An antibody Fv against a PadR family regulator from Halosegnis longus

This site asks a binder to satisfy charged and greasy groups that lie side by side. The target, a PadR family transcriptional regulator from Halosegnis longus, presents a helix mixing small and aliphatic side chains with charges, strands bearing long polar residues, and a short proline-containing loop. Covering the nonpolar parts also takes water away from their polar neighbours, a cost the binder has to repay.

The target sequence is MTAPADTELTRFQLHLLATVADTPAKGTAIQTQLETQYGSLGHARIYQNLDSLVEAGYVEKRPLDGRTNQYRLTDAGHEILAQEASFLIRYTTLEHPSEATRDDAADS

The starting Fv is VH: QVQLVQSGAELKKPGSSVKVSCKASGYDLTSKDMNWVKQAPGQGLEWIGRIDPAWDDTHYNQDFKDKATLTVDKSTNTAYMELSSLRSEDTAVYYCARQVFLILEDWGQGTLVTVSS VL: DIQMTQSPSTLSASVGDRVTITCKASENVDVFLSWYQQKPGKAPKLLIYGAKLLQTGVPSRFSGSGSGTDFTLTISSLQPDDFATYYCGQAYHKNPTFGQGTKVEVK

Here is the predicted structure of the unmutated complex.
């Protein structure tokens, strides 16, 4: 499966997509979660990129109540997130620290 | 810390129904899909279905779609599985399991349901 | 559904042995393969996710490898606490499915 419409996700959009997958539902909850990594973010930046992900077919949006929307991944969104995760896992050599190194880290 | 605490063991007669609860703590139930898994005595693990609590969306293993009904109570942070028309082959331990991405990460302690005449 | 076939079904081993368990998927599951440990009367416990990533708190003697359809769980030096049944599982594609289990027991 290739990226839709010859459009690549930015690193920010990928992190936003993963945040939608992890943190349900309201745009404000998604913004709060993403700000733990990015610091303060503009409201417009969050919602412009959510709208881009909806337009790309990776996220679906529906009204939750009269003032907020709820977001979740589409099947295509899950697949593109899985493809990105697979790439990172495949090309990461994850070995446990030596027992001496790990024991030192555990002293804290 | 995430915990899933299931209701206690049930002894049921054939033809009856049972409703197993799975109370979540340490996270908002609506944030992750909840899965249910069957383990018959001495057997492996068989997936029953999952519910997306935020969207009230359910997906069932075809073998269980006329047997199991998955629901949630958001106000008590509790997921439920109801098994209907119980038969002896429904005797098993039933687990709830919280899905994180593509992983069944956190499991309840299991609920033994015994169906006997 | 994706069939998960483990080998062996039962394995007799002594403390200190290197133990290897294999899991074969009938269809490609990429790297999205998990390994679980289950002791009698207890729920399955996640050991490894993403084929090779250790869950927090899991001893470093456990390791995983593989991608696609062929996966391996290795215990480098078996400890008394490691006598248990091990399952592979996938929740990547189609219905989540599990291997039939591998019981690791005292030789």
């Amino acid at each position: 499966m290739t990226a839709p419409a010859d459009t690549e996700l930015t690193r920010f959009q990928l992190h936003l997509l993963a945040t939608v997958a992890d943190t349900p539902a309201k745009g404000t909850a998604i913004q709060t979660q993403l700000e733990t990594q990015y610091g303060s973010l503009g409201h417009a930046r969050i919602y412009q990129n959510l709208d881009s992900l909806v337009e790309a077919g990776y996220v679906e949006k529906r009204p939750l109540d009269g003032r907020t929307n709820q977001y979740r991944l589409t099947d295509a969104g899950h697949e593109i997130l899985a493809q990105e995760a697979s790439f990172l896992i495949r090309y990461t050599t994850l070995e446990h620290p030596s027992e001496a190194t790990r024991d030192d880290a555990a002293d804290s | 810390q995430v915990q899933l605490v299931q209701s206690g063991a049930e002894l049921k007669k054939p033809g009856s129904s049972v409703k197993v609860s799975c109370k979540a703590s340490g996270y908002d139930l609506t944030s992750k899909d909840m899965n249910w898994v069957k383990q018959a005595p001495g057997q492996g693990l068989e997936w029953i279905g999952r519910i997306d609590p935020a969207w009230d969306d359910t997906h069932y293993n075809q073998d269980f779609k006329d047997k199991a009904t998955l629901t949630v109570d958001k106000s008590t942070n509790t997921a439920y599985m109801e098994l209907s028309s119980l038969r002896s082959e429904d005797t098993a331990v039933y687990y709830c399991a919280r899905q994180v991405f593509l992983i069944l990460e956190d499991w309840g302690q299991g609920t033994l349901v015994t169906v006997s005449s | 559904d994706i069939q998960m076939t483990q080998s062996p079904s039962t394995l007799s081993a002594s403390v200190g042995d290197r133990v290897t368990i294999t899991c074969k998927a009938s269809e490609n599951v990429d790297v999205f393969l998990s390994w679980y440990q289950q002791k009698p009367g207890k729920a399955p416990k996640l050991l490894i996710y993403g084929a090779k990533l250790l869950q927090t708190g899991v001893p470093s003697r456990f390791s995983g490898s593989g991608s696609g359809t062929d996966f391996t769980l290795t215990i480098s030096s078996l400890q008394p606490d490691d006598f248990a049944t091990y399952y592979c599982g996938q929740a990547y594609h189609k219905n989540p499915t599990f291997g039939q289990g591998t019981k690791v027991e005292v030789k």

Nothing here is measured: structures and outcomes alike come from a predictive model. Numbering runs sequentially along each chain rather than by an antibody scheme. Binder residues are marked heavy or light, and unmarked residues are the target's. Each trial is compared with the parent, the best design up to that point.

At the start, heavy Trp55 lies across Glu60, Arg62, Gln70, Tyr71 and Arg72 on the strands, with heavy Asp52 and Asp57 both paired to Arg72. Heavy Lys32 holds Asp22. Heavy Phe101 and light Val31, Phe32 and Leu53 cover the helix from Leu81 to Arg90, where light Asp30 hydrogen-bonds to Ser86 and forms a salt bridge with Arg90.

Trial 1 evaluates heavy S31W, which is predicted to bind about as strongly as the parent. The serine in CDR-H1 only grazes Asp22 and Pro24, and the indole does little more, brushing Thr23 as well. Bulk that finds no seat apparently earns nothing, and the serine stays.

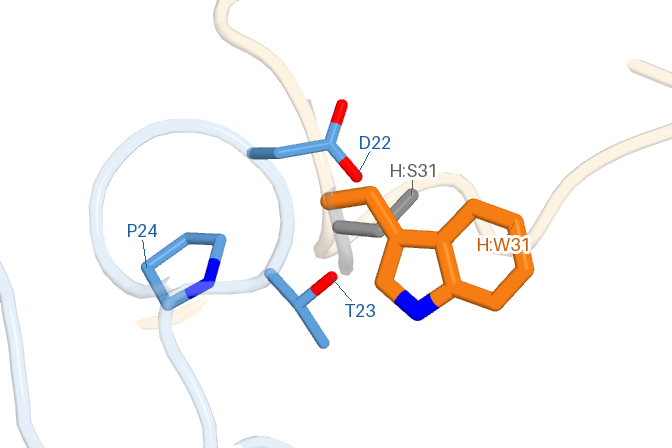
Heavy S31W beside Asp22, Thr23 and Pro24, with the old side chain gray, the new one orange and target residues blue. In every panel, a dashed line is a polar contact in that particular model; a bond that most other predictions lack is treated as absent in the text.

With heavy D57A and light V31Q/Y92N in trial 2, predicted binding is greatly diminished. The swaps remove a carboxylate from Arg72, put a polar amide where valine meets Ser86, Ile89 and Arg90, and take an aromatic ring off Ala82. The model cannot place the variant reliably, so the blame cannot be divided. All are dropped.

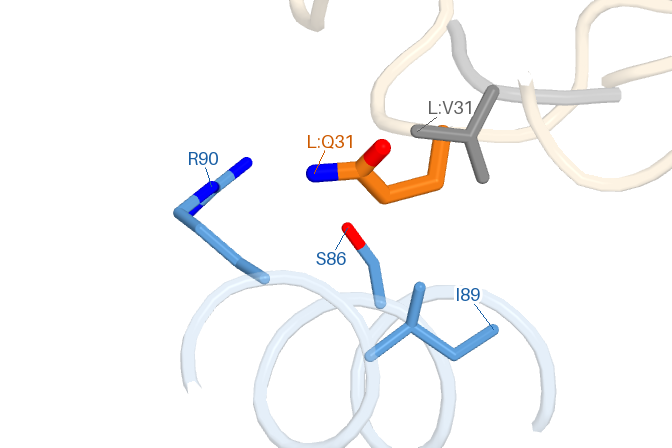
Light V31Q with Ser86, Ile89 and Arg90.

In trial 3, heavy D52Q/W55K gives a large predicted loss of affinity. Again no trustworthy complex emerges. Glutamine gives up a salt bridge to Arg72, while lysine replaces the broad indole of CDR-H2 with a flexible cation close to Arg62 and Arg72. Lost surface and charge repulsion are plausible causes, and the parent stands.

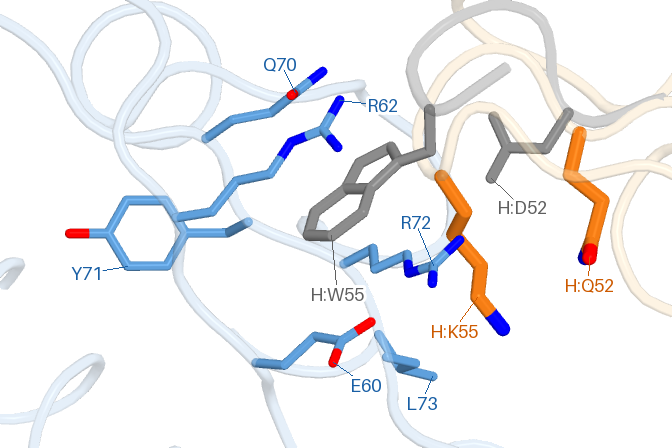
Heavy W55K and D52Q, overlaid on the parent's pose, with Glu60, Arg62, Gln70, Tyr71 and Arg72.

Trial 4 combines heavy S31V with light D30A/L53A, and is predicted to bind far more weakly. The heavy serine has little to lose, but alanine can reproduce neither the polar bonds from light Asp30 to Ser86 and Arg90 nor the reach of light Leu53 to Ile89 and Leu94. I suspect those truncations, although the docking is too uncertain to inspect. None is kept.

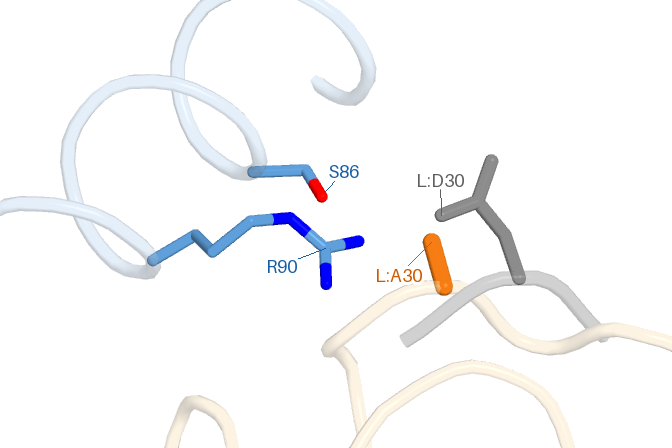
Light D30A with Ser86 and Arg90.

With heavy F101P and light D30E in trial 5, modelled binding is diminished. Glutamate preserves the bonds to Ser86 and Arg90, although neighbouring light Val31 slips off Arg90. In CDR-H3, the phenyl ring against Leu81 and Ala85 gives way to a proline against Ala21 and Asp22. Either disturbance could loosen the hold on the helix, and both swaps are set aside.

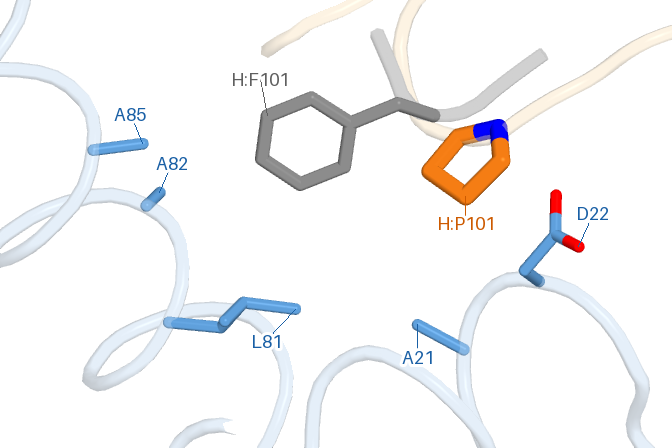
Heavy F101P with Ala21, Asp22, Leu81, Ala82 and Ala85.

Trial 6, heavy S31N/L102F with light L54F, comes out at predicted parity. The asparagine merely skims Asp22 through Pro24. Heavy Phe102 settles against Ala82, which the leucine hardly reaches, and light Phe54 finds His96 from a previously idle position. The added contact brings no net benefit, so the parent is unchanged.

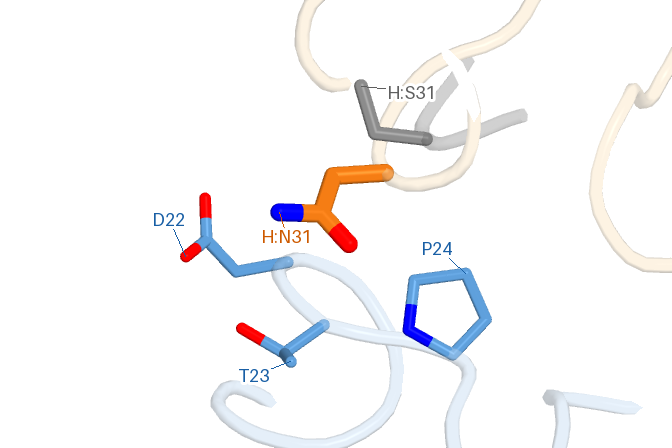
Heavy S31N with Asp22, Thr23 and Pro24.

Trial 7 evaluates heavy S31Y/A54G/E105D, predicted to bind more strongly than the parent. Tyrosine rests on Thr23 and Ala25, making firmer contact with this loop than serine, tryptophan or asparagine does. The glycine loses the alanine's backbone hydrogen bond to Arg62 and just grazes Gln70, while heavy position 105 has no lasting contact either way. Heavy Phe101 also leaves Ala85, and light Leu53 leaves Leu94. The tyrosine is the most visible explanation, but it is not isolated. All three swaps pass into the new parent.

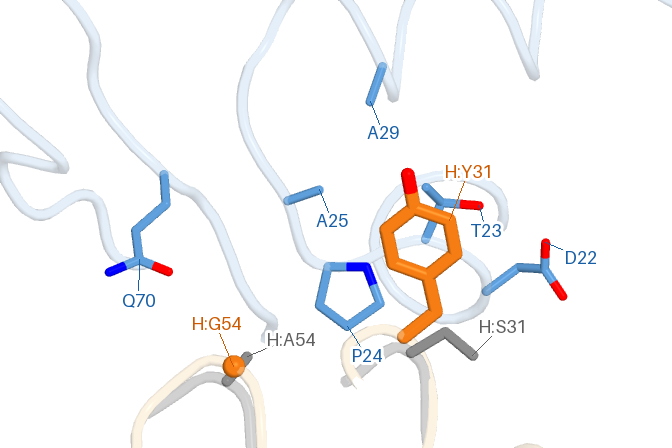
Heavy S31Y and A54G with Asp22, Thr23, Pro24, Ala25, Ala29 and Gln70.

With heavy T30Y/D57V in trial 8, predicted binding falls. The threonine's glancing contact with Pro24 disappears, and the tyrosine gains nothing in its place. Valine remains near Arg72 but cannot pair with its charge. That lost salt bridge seems the likelier cause, and neither swap is retained.

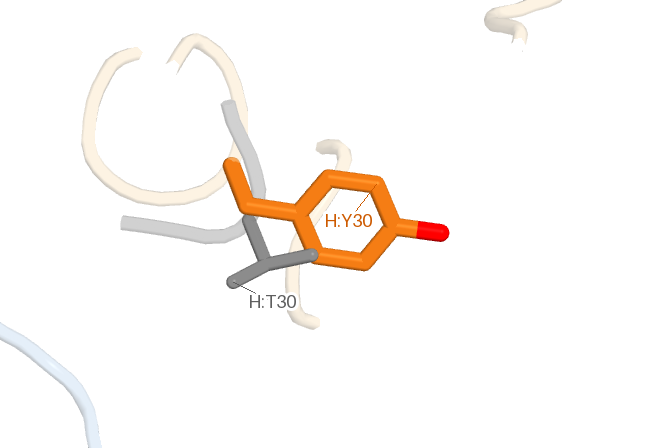
Heavy T30Y, with no target residue near enough to draw.

In trial 9, heavy Y31S/W55F with light D30G brings a large predicted loss. Serine withdraws the ring from Thr23 and Ala25, and glycine removes the carboxylate serving Ser86 and Arg90. Phenylalanine is smaller than tryptophan and lacks a side-chain donor, which may matter because heavy Trp55 now hydrogen-bonds to Gln70. With separate patches stripped together and no dependable pose, the causes stay entangled. The parent is kept.

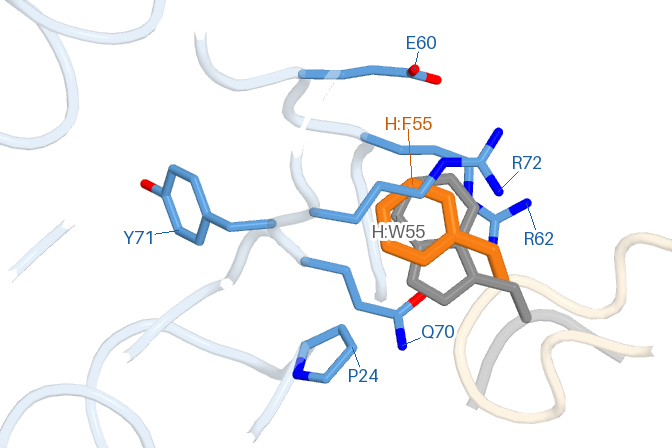
Heavy W55F with Pro24, Glu60, Arg62, Gln70, Tyr71 and Arg72.

Trial 10 pairs heavy D52N with light D30I, and is predicted to bind more weakly. Asparagine keeps only a faint contact with Arg72. Isoleucine leans on Ser86 but loses the hydrogen bond and the salt bridge to Arg90. Light Val31 and framework light Ser67 let go of Arg90 too, suggesting that the carboxylate organizes this corner. Both swaps are discarded.

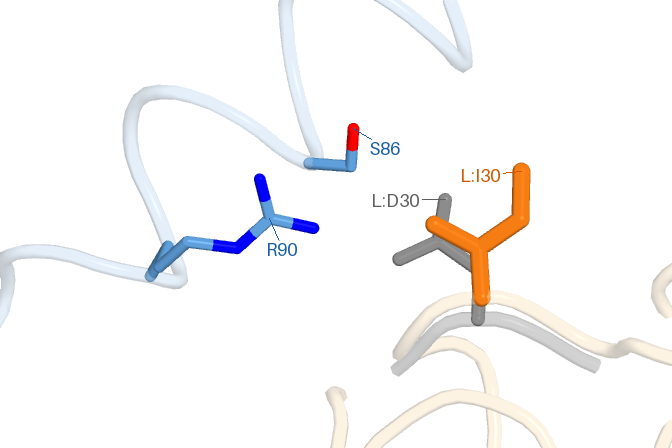
Light D30I with Ser86 and Arg90.

With heavy D52L alone in trial 11, modelled binding is enhanced. Leucine trades the salt bridge to Arg72 for nonpolar contact with the ring of Pro24, and heavy Trp55 gains a hydrogen bond to that proline's backbone. Heavy Asp57 remains to pair with Arg72, which probably makes the trade affordable. So charge at heavy 52 is dispensable, and the losses in trials 3 and 10 may reflect the accompanying swaps, or amides that offer Pro24 little. The leucine is carried forward.

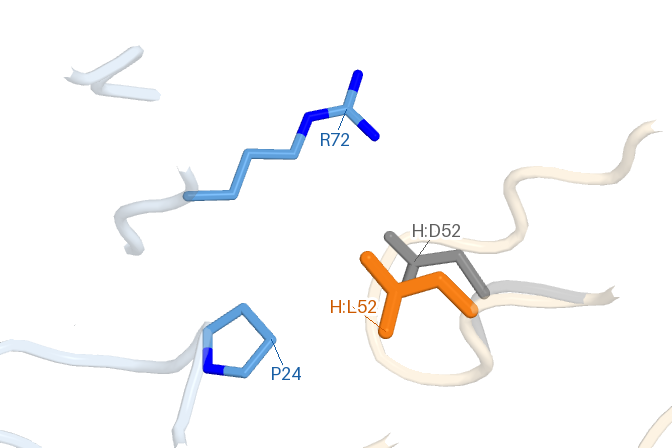
Heavy D52L with Pro24 and Arg72.

Trial 12, heavy D33W/I103V, yields a predicted gain in affinity. Neither position, in CDR-H1 and CDR-H3 respectively, holds a contact with the target before or after, so the contacts do not explain the result. An effect on loop shape is only a guess. Both swaps join the parent.

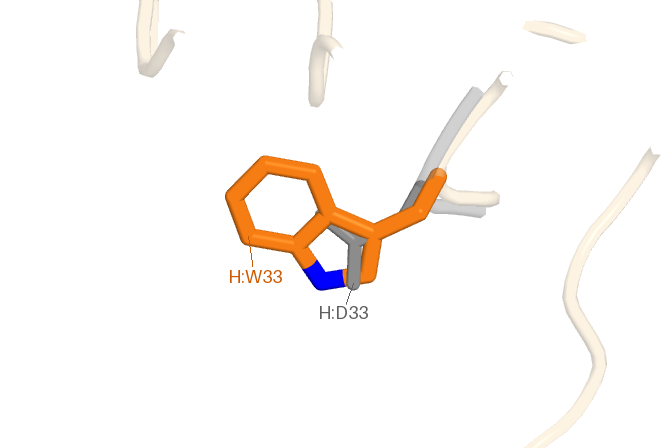
Heavy D33W, with no target residue within drawing range.

Trial 13 evaluates light V29I/L33P/T56R, predicted to bind about as well as the parent. The CDR-L1 positions stay out of contact, and the arginine loses the threonine's slight touch on His96 and Arg102. Elsewhere light Tyr92 picks up Ala82 and light His93 hydrogen-bonds to Glu79, to no net advantage. The swaps are not adopted.

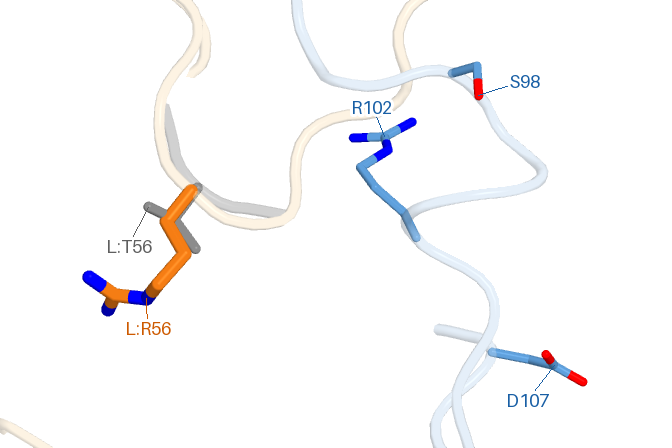
Light T56R with Ser98, Arg102 and Asp107.

With just light L33P/T56R in trial 14, predicted binding is essentially unaffected. The pose shifts, but neither new side chain engages the target. Omitting light V29I thus makes little difference, and the parent stays.

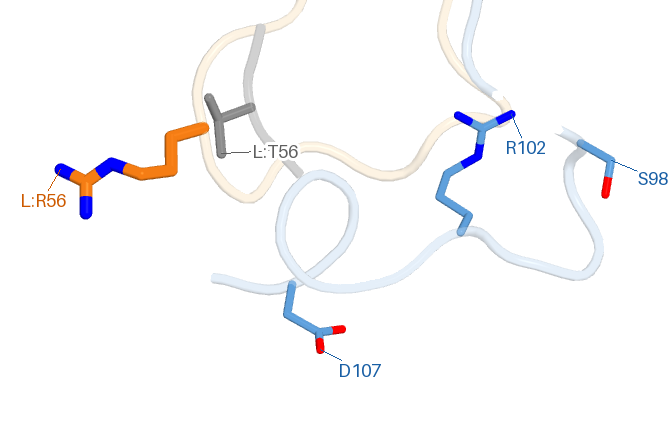
Light T56R near Ser98, Arg102 and Asp107.

In trial 15, heavy G54A with light Y92D/H93P gives a predicted loss. The restored alanine brushes Pro24, Arg62 and Gln70 without regaining its hydrogen bond. In CDR-L3, aspartate forfeits the bond that light Tyr92 now makes to Glu79 and may be repelled by that acid, while proline exchanges a faint touch on Glu79 for contact with His78. The pose moves, and a new bond from light Lys52 to the Arg90 backbone does not compensate. Nothing is carried over.

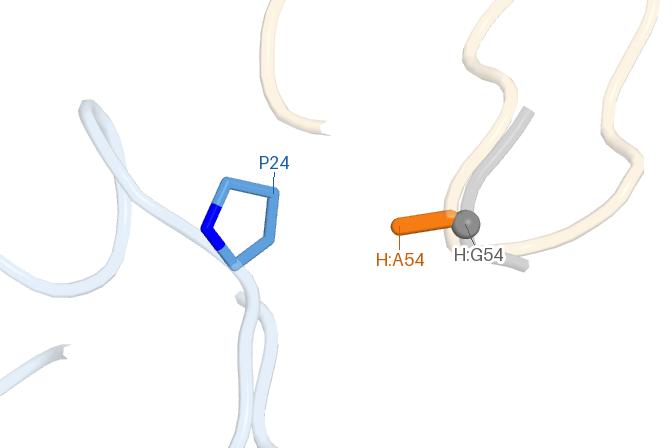
Heavy G54A beside Pro24.

Trial 16 evaluates light T56R alone, and its predicted binding is about that of the parent. Losing the marginal contacts with His96 and Arg102 costs nothing evident, so this CDR-L2 position looks peripheral. The threonine stays.

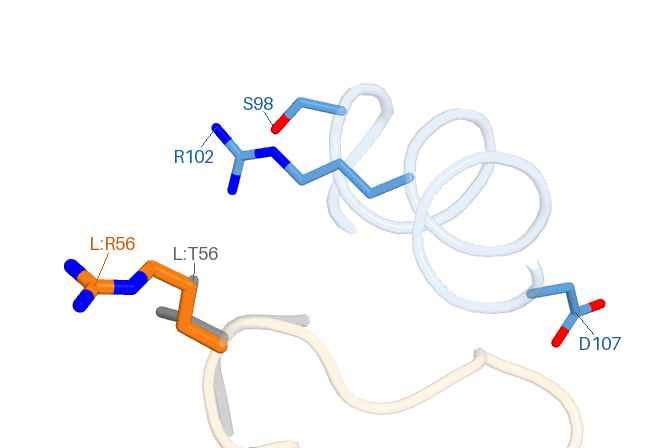
Light T56R alongside Ser98, Arg102 and Asp107.

The best design overall is the one from trial 12, carrying heavy S31Y/D33W/D52L/A54G/I103V/E105D and the original light chain. It is predicted to bind far better than the start, with a confidently modelled interface.

Its sequence is VH: QVQLVQSGAELKKPGSSVKVSCKASGYDLTYKWMNWVKQAPGQGLEWIGRILPGWDDTHYNQDFKDKATLTVDKSTNTAYMELSSLRSEDTAVYYCARQVFLVLDDWGQGTLVTVSS VL: DIQMTQSPSTLSASVGDRVTITCKASENVDVFLSWYQQKPGKAPKLLIYGAKLLQTGVPSRFSGSGSGTDFTLTISSLQPDDFATYYCGQAYHKNPTFGQGTKVEVK

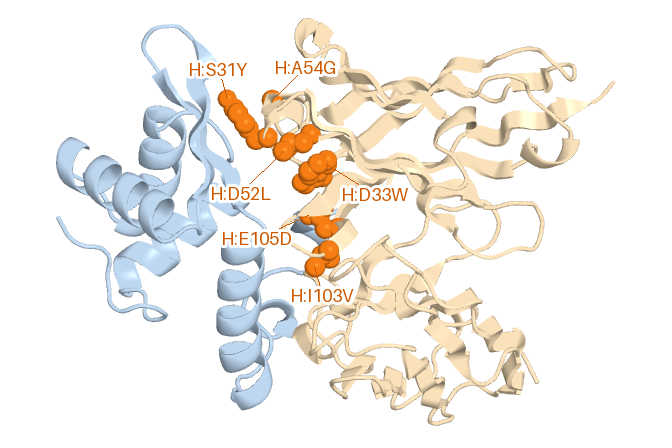
The whole final complex, with the target pale blue, the binder pale orange and side chains that differ from the start as orange spheres.

For this target, the predictions favor nonpolar cover on the Pro24 loop: a leucine at heavy 52, the only gain traced to a single swap, and probably a tyrosine at heavy 31, which ends up on Pro24 and Ala25. Nearby, heavy Lys32 supplies a cation for Asp22, though it is never varied. On the strands they favor a broad, hydrogen-bonding aromatic at heavy 55 and an acid at heavy 57 for Arg72.

Along the helix, the modelled interface rests on hydrophobic side chains at heavy 101 and 102 and light 31, 32 and 53. Polar anchors flank them: light Tyr92 for Glu79, light Asp30 for Ser86 and Arg90, light Ser67 for Arg90, and light Lys52 for the backbone of Ile89 and Thr92. The predictions argue against shrinking the aromatics, leaving Arg72 or Arg90 without an acid, and placing like charges near Arg62, Arg72 or Glu79, although these warnings all come from combined swaps. Extra bulk that only grazes the target is predicted to add little.